Biochemist: The target is chorismate mutase from Selenomonadaceae: MQGIRGAITVENDTKEEIIVAVQKMLKSILSENDITSEDIGAAIFSATDDIKSAFPAFAARQLPGWNLVPLFDAQQLDIENSIRKCIRVLLLVNTDKTQKEIKHIYLGRAATLRPDIH

The starting nanobody is: QVQLQESGGGLVQPGGSLRLSCAASGDLSSIDFVGWYRQAPGHQRELVAVKISGDFSIYTESVKGRFTISRDNARKMVYLQMNSLKPEDTAVYYCNAEKFVGGGGYVYSHEYWGQGTQVTVSS

Here is the predicted structure of the unmutated complex.
Amino acid sequence: MQGIRGAITVENDTKEEIIVAVQKMLKSILSENDITSEDIGAAIFSATDDIKSAFPAFAARQLPGWNLVPLFDAQQLDIENSIRKCIRVLLLVNTDKTQKEIKHIYLGRAATLRPDIH
Amino acid sequence: QVQLQESGGGLVQPGGSLRLSCAASGDLSSIDFVGWYRQAPGHQRELVAVKISGDFSIYTESVKGRFTISRDNARKMVYLQMNSLKPEDTAVYYCNAEKFVGGGGYVYSHEYWGQGTQVTVSS
Repeated sequence: MQGIRGAITVENDTKEEIIVAVQKMLKSILSENDITSEDIGAAIFSATDDIKSAFPAFAARQLPGWNLVPLFDAQQLDIENSIRKCIRVLLLVNTDKTQKEIKHIYLGRAATLRPDIH
Repeated sequence: QVQLQESGGGLVQPGGSLRLSCAASGDLSSIDFVGWYRQAPGHQRELVAVKISGDFSIYTESVKGRFTISRDNARKMVYLQMNSLKPEDTAVYYCNAEKFVGGGGYVYSHEYWGQGTQVTVSS
């Protein structure tokens, strides 16, 4: 079992932008790590308090093959000067990959969460 | 360098149709997501449509059933078919492309934007 992290931001708090953002993030995680939704034991989302127009779990449920994936939405910690309008996920997955082989996904303004990646 | 060039905008009457085209050039050999955004004067740029996969696209509510995004990979073209146009659809329309870039166990993306094409729907 391995954990896979993702993060993405939206520019506007709208239902459609949240759905697009979550689905881009999840599709990227699955393709870059060679997994399918059947490999996912759980998906734990967090969102900053300026995300109000849709649950991240709702966006995930709209993807084909995600109807049986356990989903949970949490409030992101409200830390001063942290990235705004940000959605994060932790996937718990069944895989033969090692931690070193896992690829974590940082899209939009969330790329600044790992400034050492440049 | 990746460049995007929109075309097909113009003046149209309410109820009319337009097809926007977006040509990709440069080193955009694999694009992970394509989309269309629009911006009216005094407003933020907003989502119109994004193609999530070959069979799945997301549209902003106000254009559902009227607009269709499509992609021709062989010609490196993205299209937006716009039917039943309304004055509220008046805006500059921008083509957007997103390409994943990886390294060191992390993946991020580069975004590319066109210069925009004006669509004006007047009564």

Structural biologist: Every structure and outcome here is a model's prediction, untested by experiment.

Biochemist: Does the binder mutant I58L gain or lose affinity relative to our starting reference?

Structural biologist: Neither, in the prediction, so the reference stays. In CDR2, isoleucine touches I19 and V20 on a target helix, while leucine keeps only V20. Contacts also shift elsewhere, perhaps offsetting that loss.

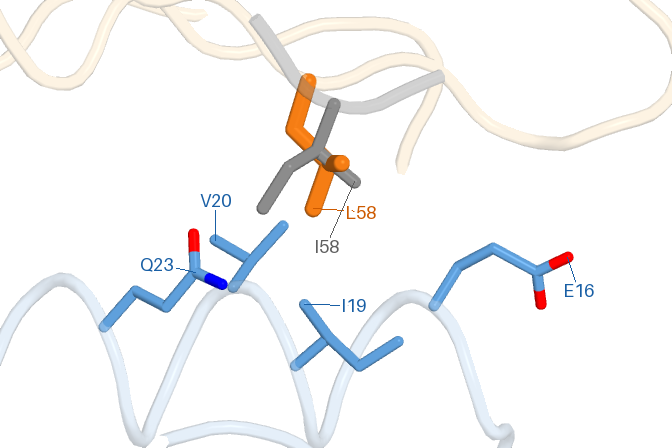
I58L beside target I19 and V20, with the old side chain gray, the new one orange and target residues blue. Here and below, any dashes link polar atoms that lie close in one sampled model; the text counts only contacts that most of the models share.

Biochemist: Should Y106D with V107S be considered a gain-of-binding mutant?

Structural biologist: No, predicted binding falls sharply. In the reference's CDR3, Y106 lies against target H104, Y106, R114 and I117, while V107 contacts target E32, K103 and I105. The mutant cannot be placed reliably, so its contacts are unknown.

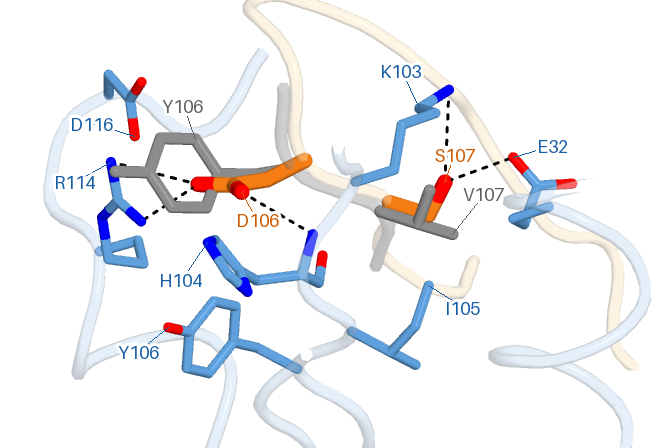
Y106D and V107S with target E32, K103 to Y106, and R114.

Biochemist: How does G105R alter recognition of the target?

Structural biologist: Predicted recognition improves, making this the reference. This CDR3 position keeps its backbone hydrogen bond to target H104, and arginine adds packing against target K100. Both side chains are positive, so the benefit probably comes from arginine's long aliphatic stem.

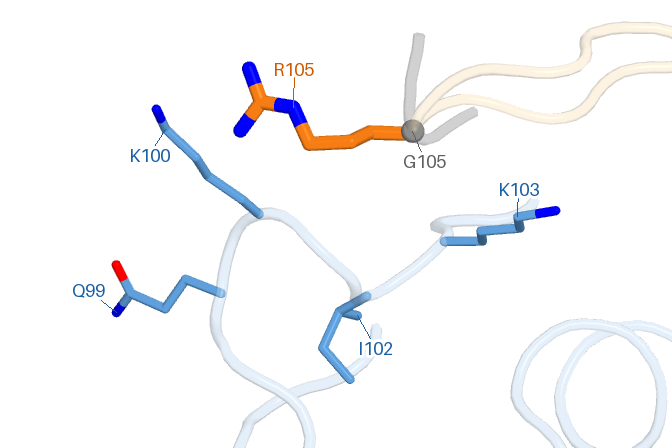
G105R near target Q99, K100, I102 and K103.

Biochemist: With R105 in place, does Y108T gain or lose affinity?

Structural biologist: Neither is predicted, and the reference stands. The CDR3 tyrosine rests against target R114, whereas threonine hydrogen-bonds to the backbone of target Y106. It looks like an even trade.

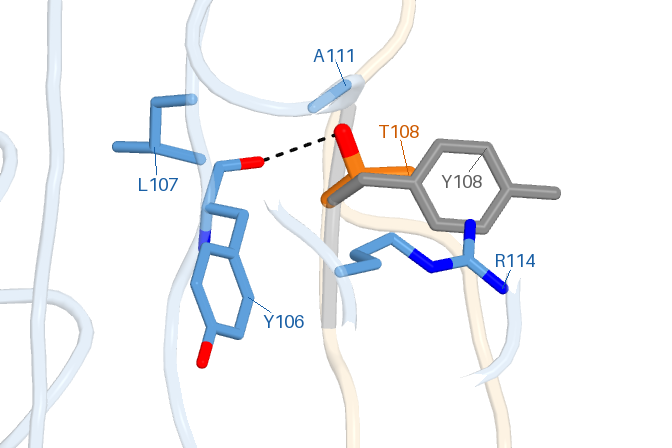
Y108T near target Y106, A111 and R114.

Biochemist: Does combining F33I, I52L, F56Y and Y106I give a gain in binding?

Structural biologist: No, modelled binding drops. In CDR1, I33 keeps target K24 but loses K27. In CDR2, L52 gives up a backbone hydrogen bond to target K27, although Y56 bonds to target Q23 and reaches K27, L63 and P64. Binder I106 loses target H104 and D116 while gaining target Y106. No single mutation can be blamed.

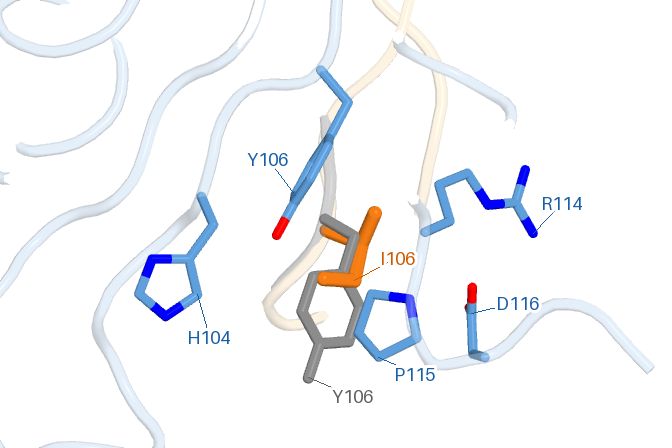
Y106I among target H104, Y106 and R114 to D116.

Biochemist: What do F33M and G104Q do to recognition?

Structural biologist: It worsens in the model. Methionine retains target K24 but loses K27, and binder residue 104 only grazes target K103 either way. Binder R105 also leaves target K100. These losses may outweigh the contacts gained elsewhere.

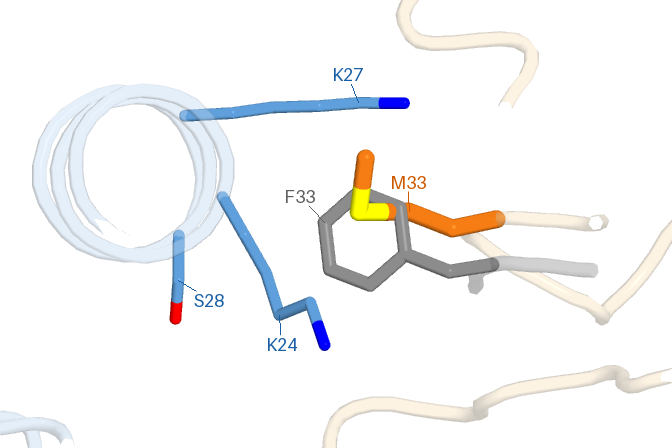
F33M beside target K24, K27 and S28.

Biochemist: Does V107S alone raise or lower affinity?

Structural biologist: It lowers predicted affinity. The backbone bonds to target H104 and Y106 survive, but valine's packing against target E32, K103 and I105 gives way to a hydrogen bond with E32. I infer that pairing with this target strand benefits from side-chain packing that a small polar group cannot replace.

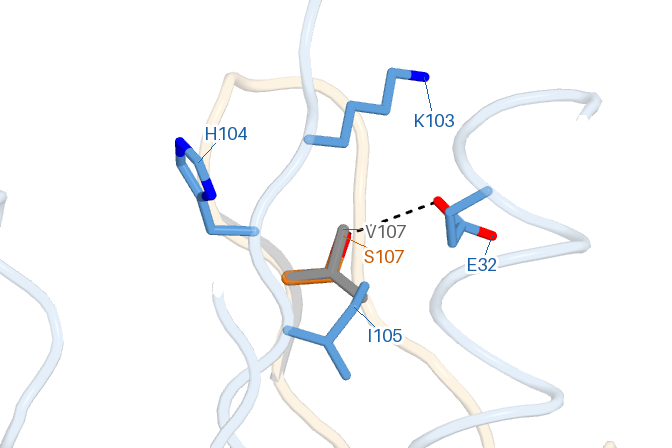
V107S beside target E32, K103, H104 and I105.

Biochemist: Is the mutant with F33L, F100Y, G104N and R105Y a gain for binding?

Structural biologist: No, a large loss is predicted. Binder L33 loses target K27, and binder I58 loses target I19. Yet in CDR3, Y100 adds a hydrogen bond to target S28 and contact with E32, N104 merely brushes the surface, and Y105 keeps arginine's partners. The contacts don't explain so large a drop.

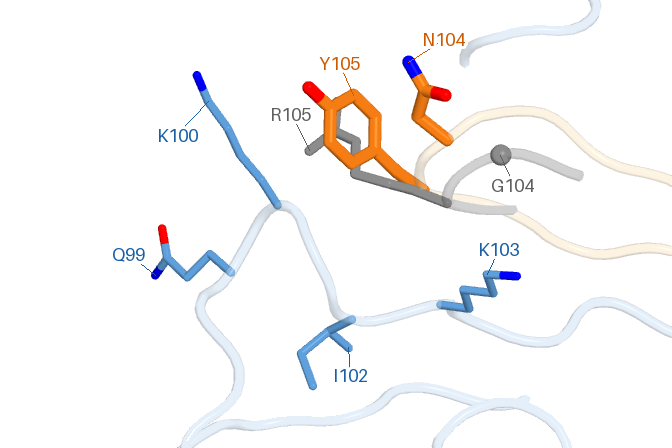
R105Y and G104N near target K100, I102 and K103.

Biochemist: How does recognition respond to I58L, G103V, Y106W and Y108L?

Structural biologist: It is predicted to worsen. Binder L58 keeps both helix partners here, and V103 makes no lasting contact. Tryptophan hydrogen-bonds to target D116 and exchanges target P115 for Y106, while binder L108 leaves target R114 for Y106 and A111. None of that singles out a cause.

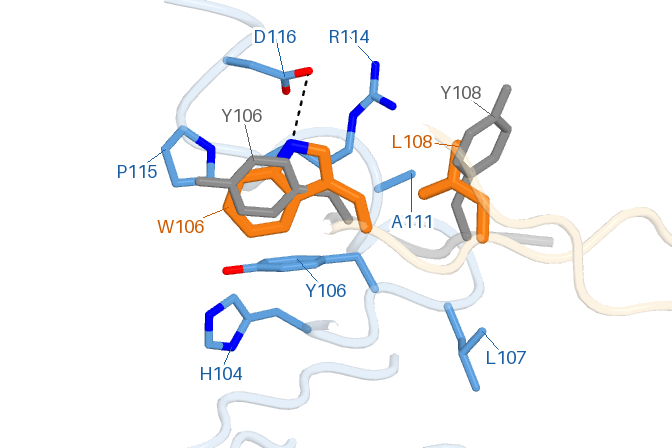
Y106W and Y108L among target H104, Y106, A111, R114 and D116.

Biochemist: Is affinity gained or lost with F100Y and V107A?

Structural biologist: Lost, and heavily, in the prediction. Phenylalanine sits against target S28 and L107, whereas tyrosine only skims target E32. Alanine keeps the backbone bonds but none of valine's packing. Loosening two neighbouring patches at once may explain the size of the loss.

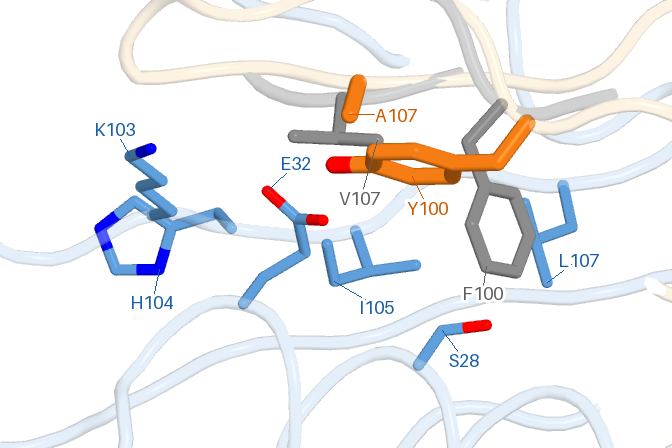
V107A and F100Y near target S28, E32, I105 and L107.

Biochemist: Would you call F33D with Y106N a gain-of-binding mutant?

Structural biologist: No, computed binding weakens. Phenylalanine lies against target K24 and K27, but aspartate hardly reaches the helix despite its complementary charge. Asparagine keeps target R114 and gains target Y106, losing H104, P115 and D116. Both rings plausibly supply surface that short polar side chains lack.

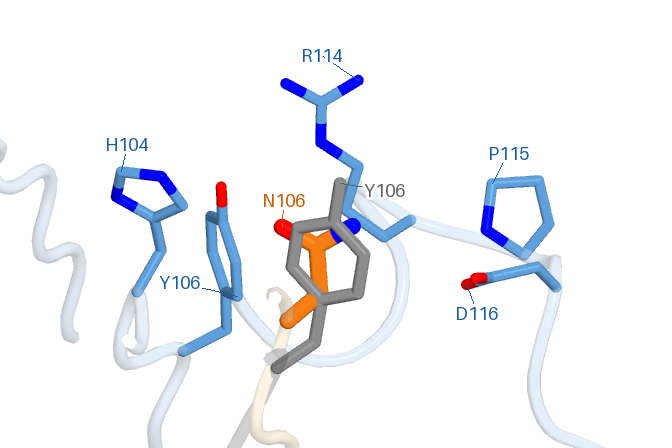
Y106N among target H104, Y106 and R114 to D116.

Biochemist: How do I58V, G102V, Y108Q and H110D alter recognition?

Structural biologist: Modelled recognition improves, and all four join R105 in the reference. Binder V58 still covers target I19 and V20. In CDR3, V102 meets target K103 where glycine had no stable contact, and Q108 replaces tyrosine's packing against target R114 with a hydrogen bond, also touching A111. Binder residue 110 has no steady partner before or after. The new contacts may help, but no mutation is isolated.

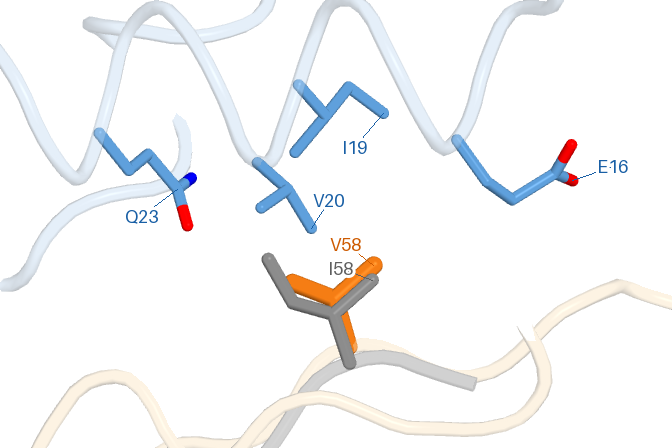
I58V beside target I19 and V20.

Biochemist: Against that reference, do F56I and F100L gain or lose affinity?

Structural biologist: They gain predicted affinity, and both are carried forward. Binder residue 56 moves from target Q23 and L63 to P64, while residue 100 keeps target S28 and swaps L107 for E32. Target K27 gains binder S53 but loses binder F33 and its backbone bond with I52. Smaller aliphatic groups may fit better, though their contributions can't be separated.

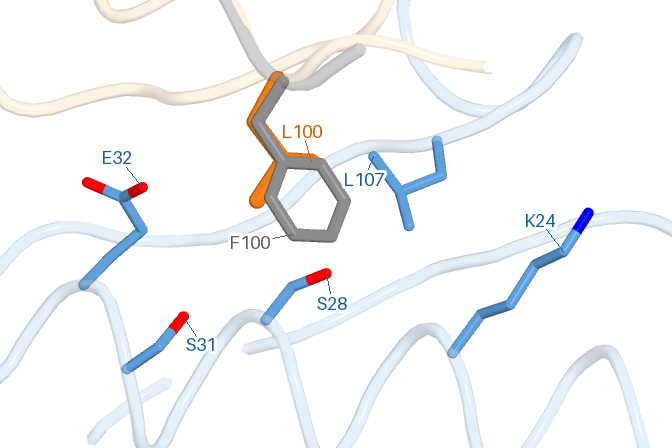
F100L near target S28, E32 and L107.

Biochemist: Does Y106S with V107F count as a gain in binding?

Structural biologist: No, binding is expected to fall. Serine loses target P115 and D116, while phenylalanine keeps valine's partners. Binder V102 and R105 also lose their packing against target K103 and K100, respectively, suggesting that the loop shifts.

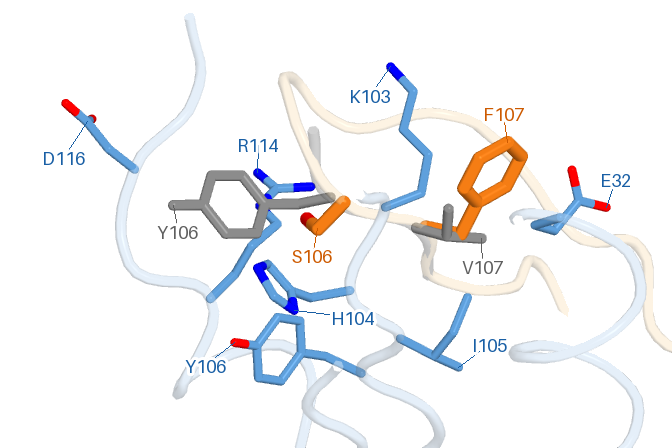
V107F and Y106S with target E32, K103 to Y106, R114 and D116.

Biochemist: What does G103T do to recognition?

Structural biologist: Predicted recognition is essentially unchanged, so glycine stays. It only brushes target R114 and D116, and threonine just grazes R114, so this CDR3 position probably contributes little directly.

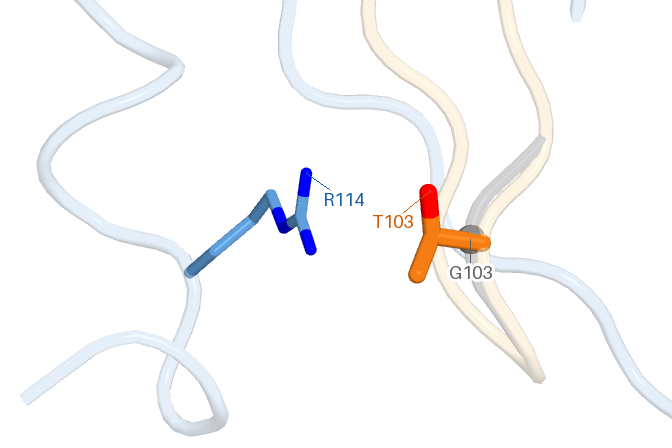
G103T near target R114.

Biochemist: Which design comes out best overall?

Structural biologist: The one carrying F56I, I58V, F100L, G102V, G105R, Y108Q and H110D, with a confidently modelled interface and far better predicted binding than the start: QVQLQESGGGLVQPGGSLRLSCAASGDLSSIDFVGWYRQAPGHQRELVAVKISGDISVYTESVKGRFTISRDNARKMVYLQMNSLKPEDTAVYYCNAEKLVVGGRYVQSDEYWGQGTQVTVSS

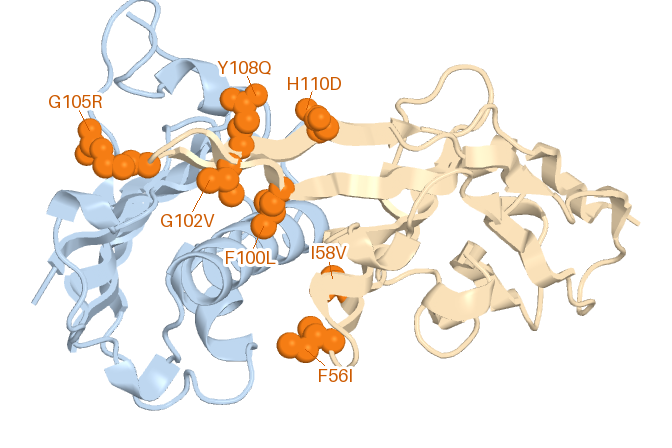
The final complex, with the target pale blue, the binder pale orange and side chains that differ from the start as orange spheres.

Biochemist: So what does this target want from a binder?

Structural biologist: The predictions favor a CDR3 whose backbone, at positions 105 and 107, pairs with the target strand at H104 and Y106, backed by side-chain packing. The clearest evidence comes from single mutations: arginine does better than glycine at 105, and valine better than serine at 107. Between them, tyrosine at binder 106 spans the strand and the target's R114 to D116 loop.

Along the target helix, they favor hydrophobic cover from binder L47, V50, I52 and V58 around V20, with binder F33 against target K24 and binder E98 forming a salt bridge to it. Aliphatic residues at binder 56, 100 and 102, and a hydrogen-bonding glutamine at 108, are favored too, though only within combinations.

They argue against shrinking binder V107, putting tyrosine at 100, or replacing binder F33 or Y106. Every such mutant loses predicted binding, but apart from V107S, those mutations always come with others, so their individual costs remain uncertain.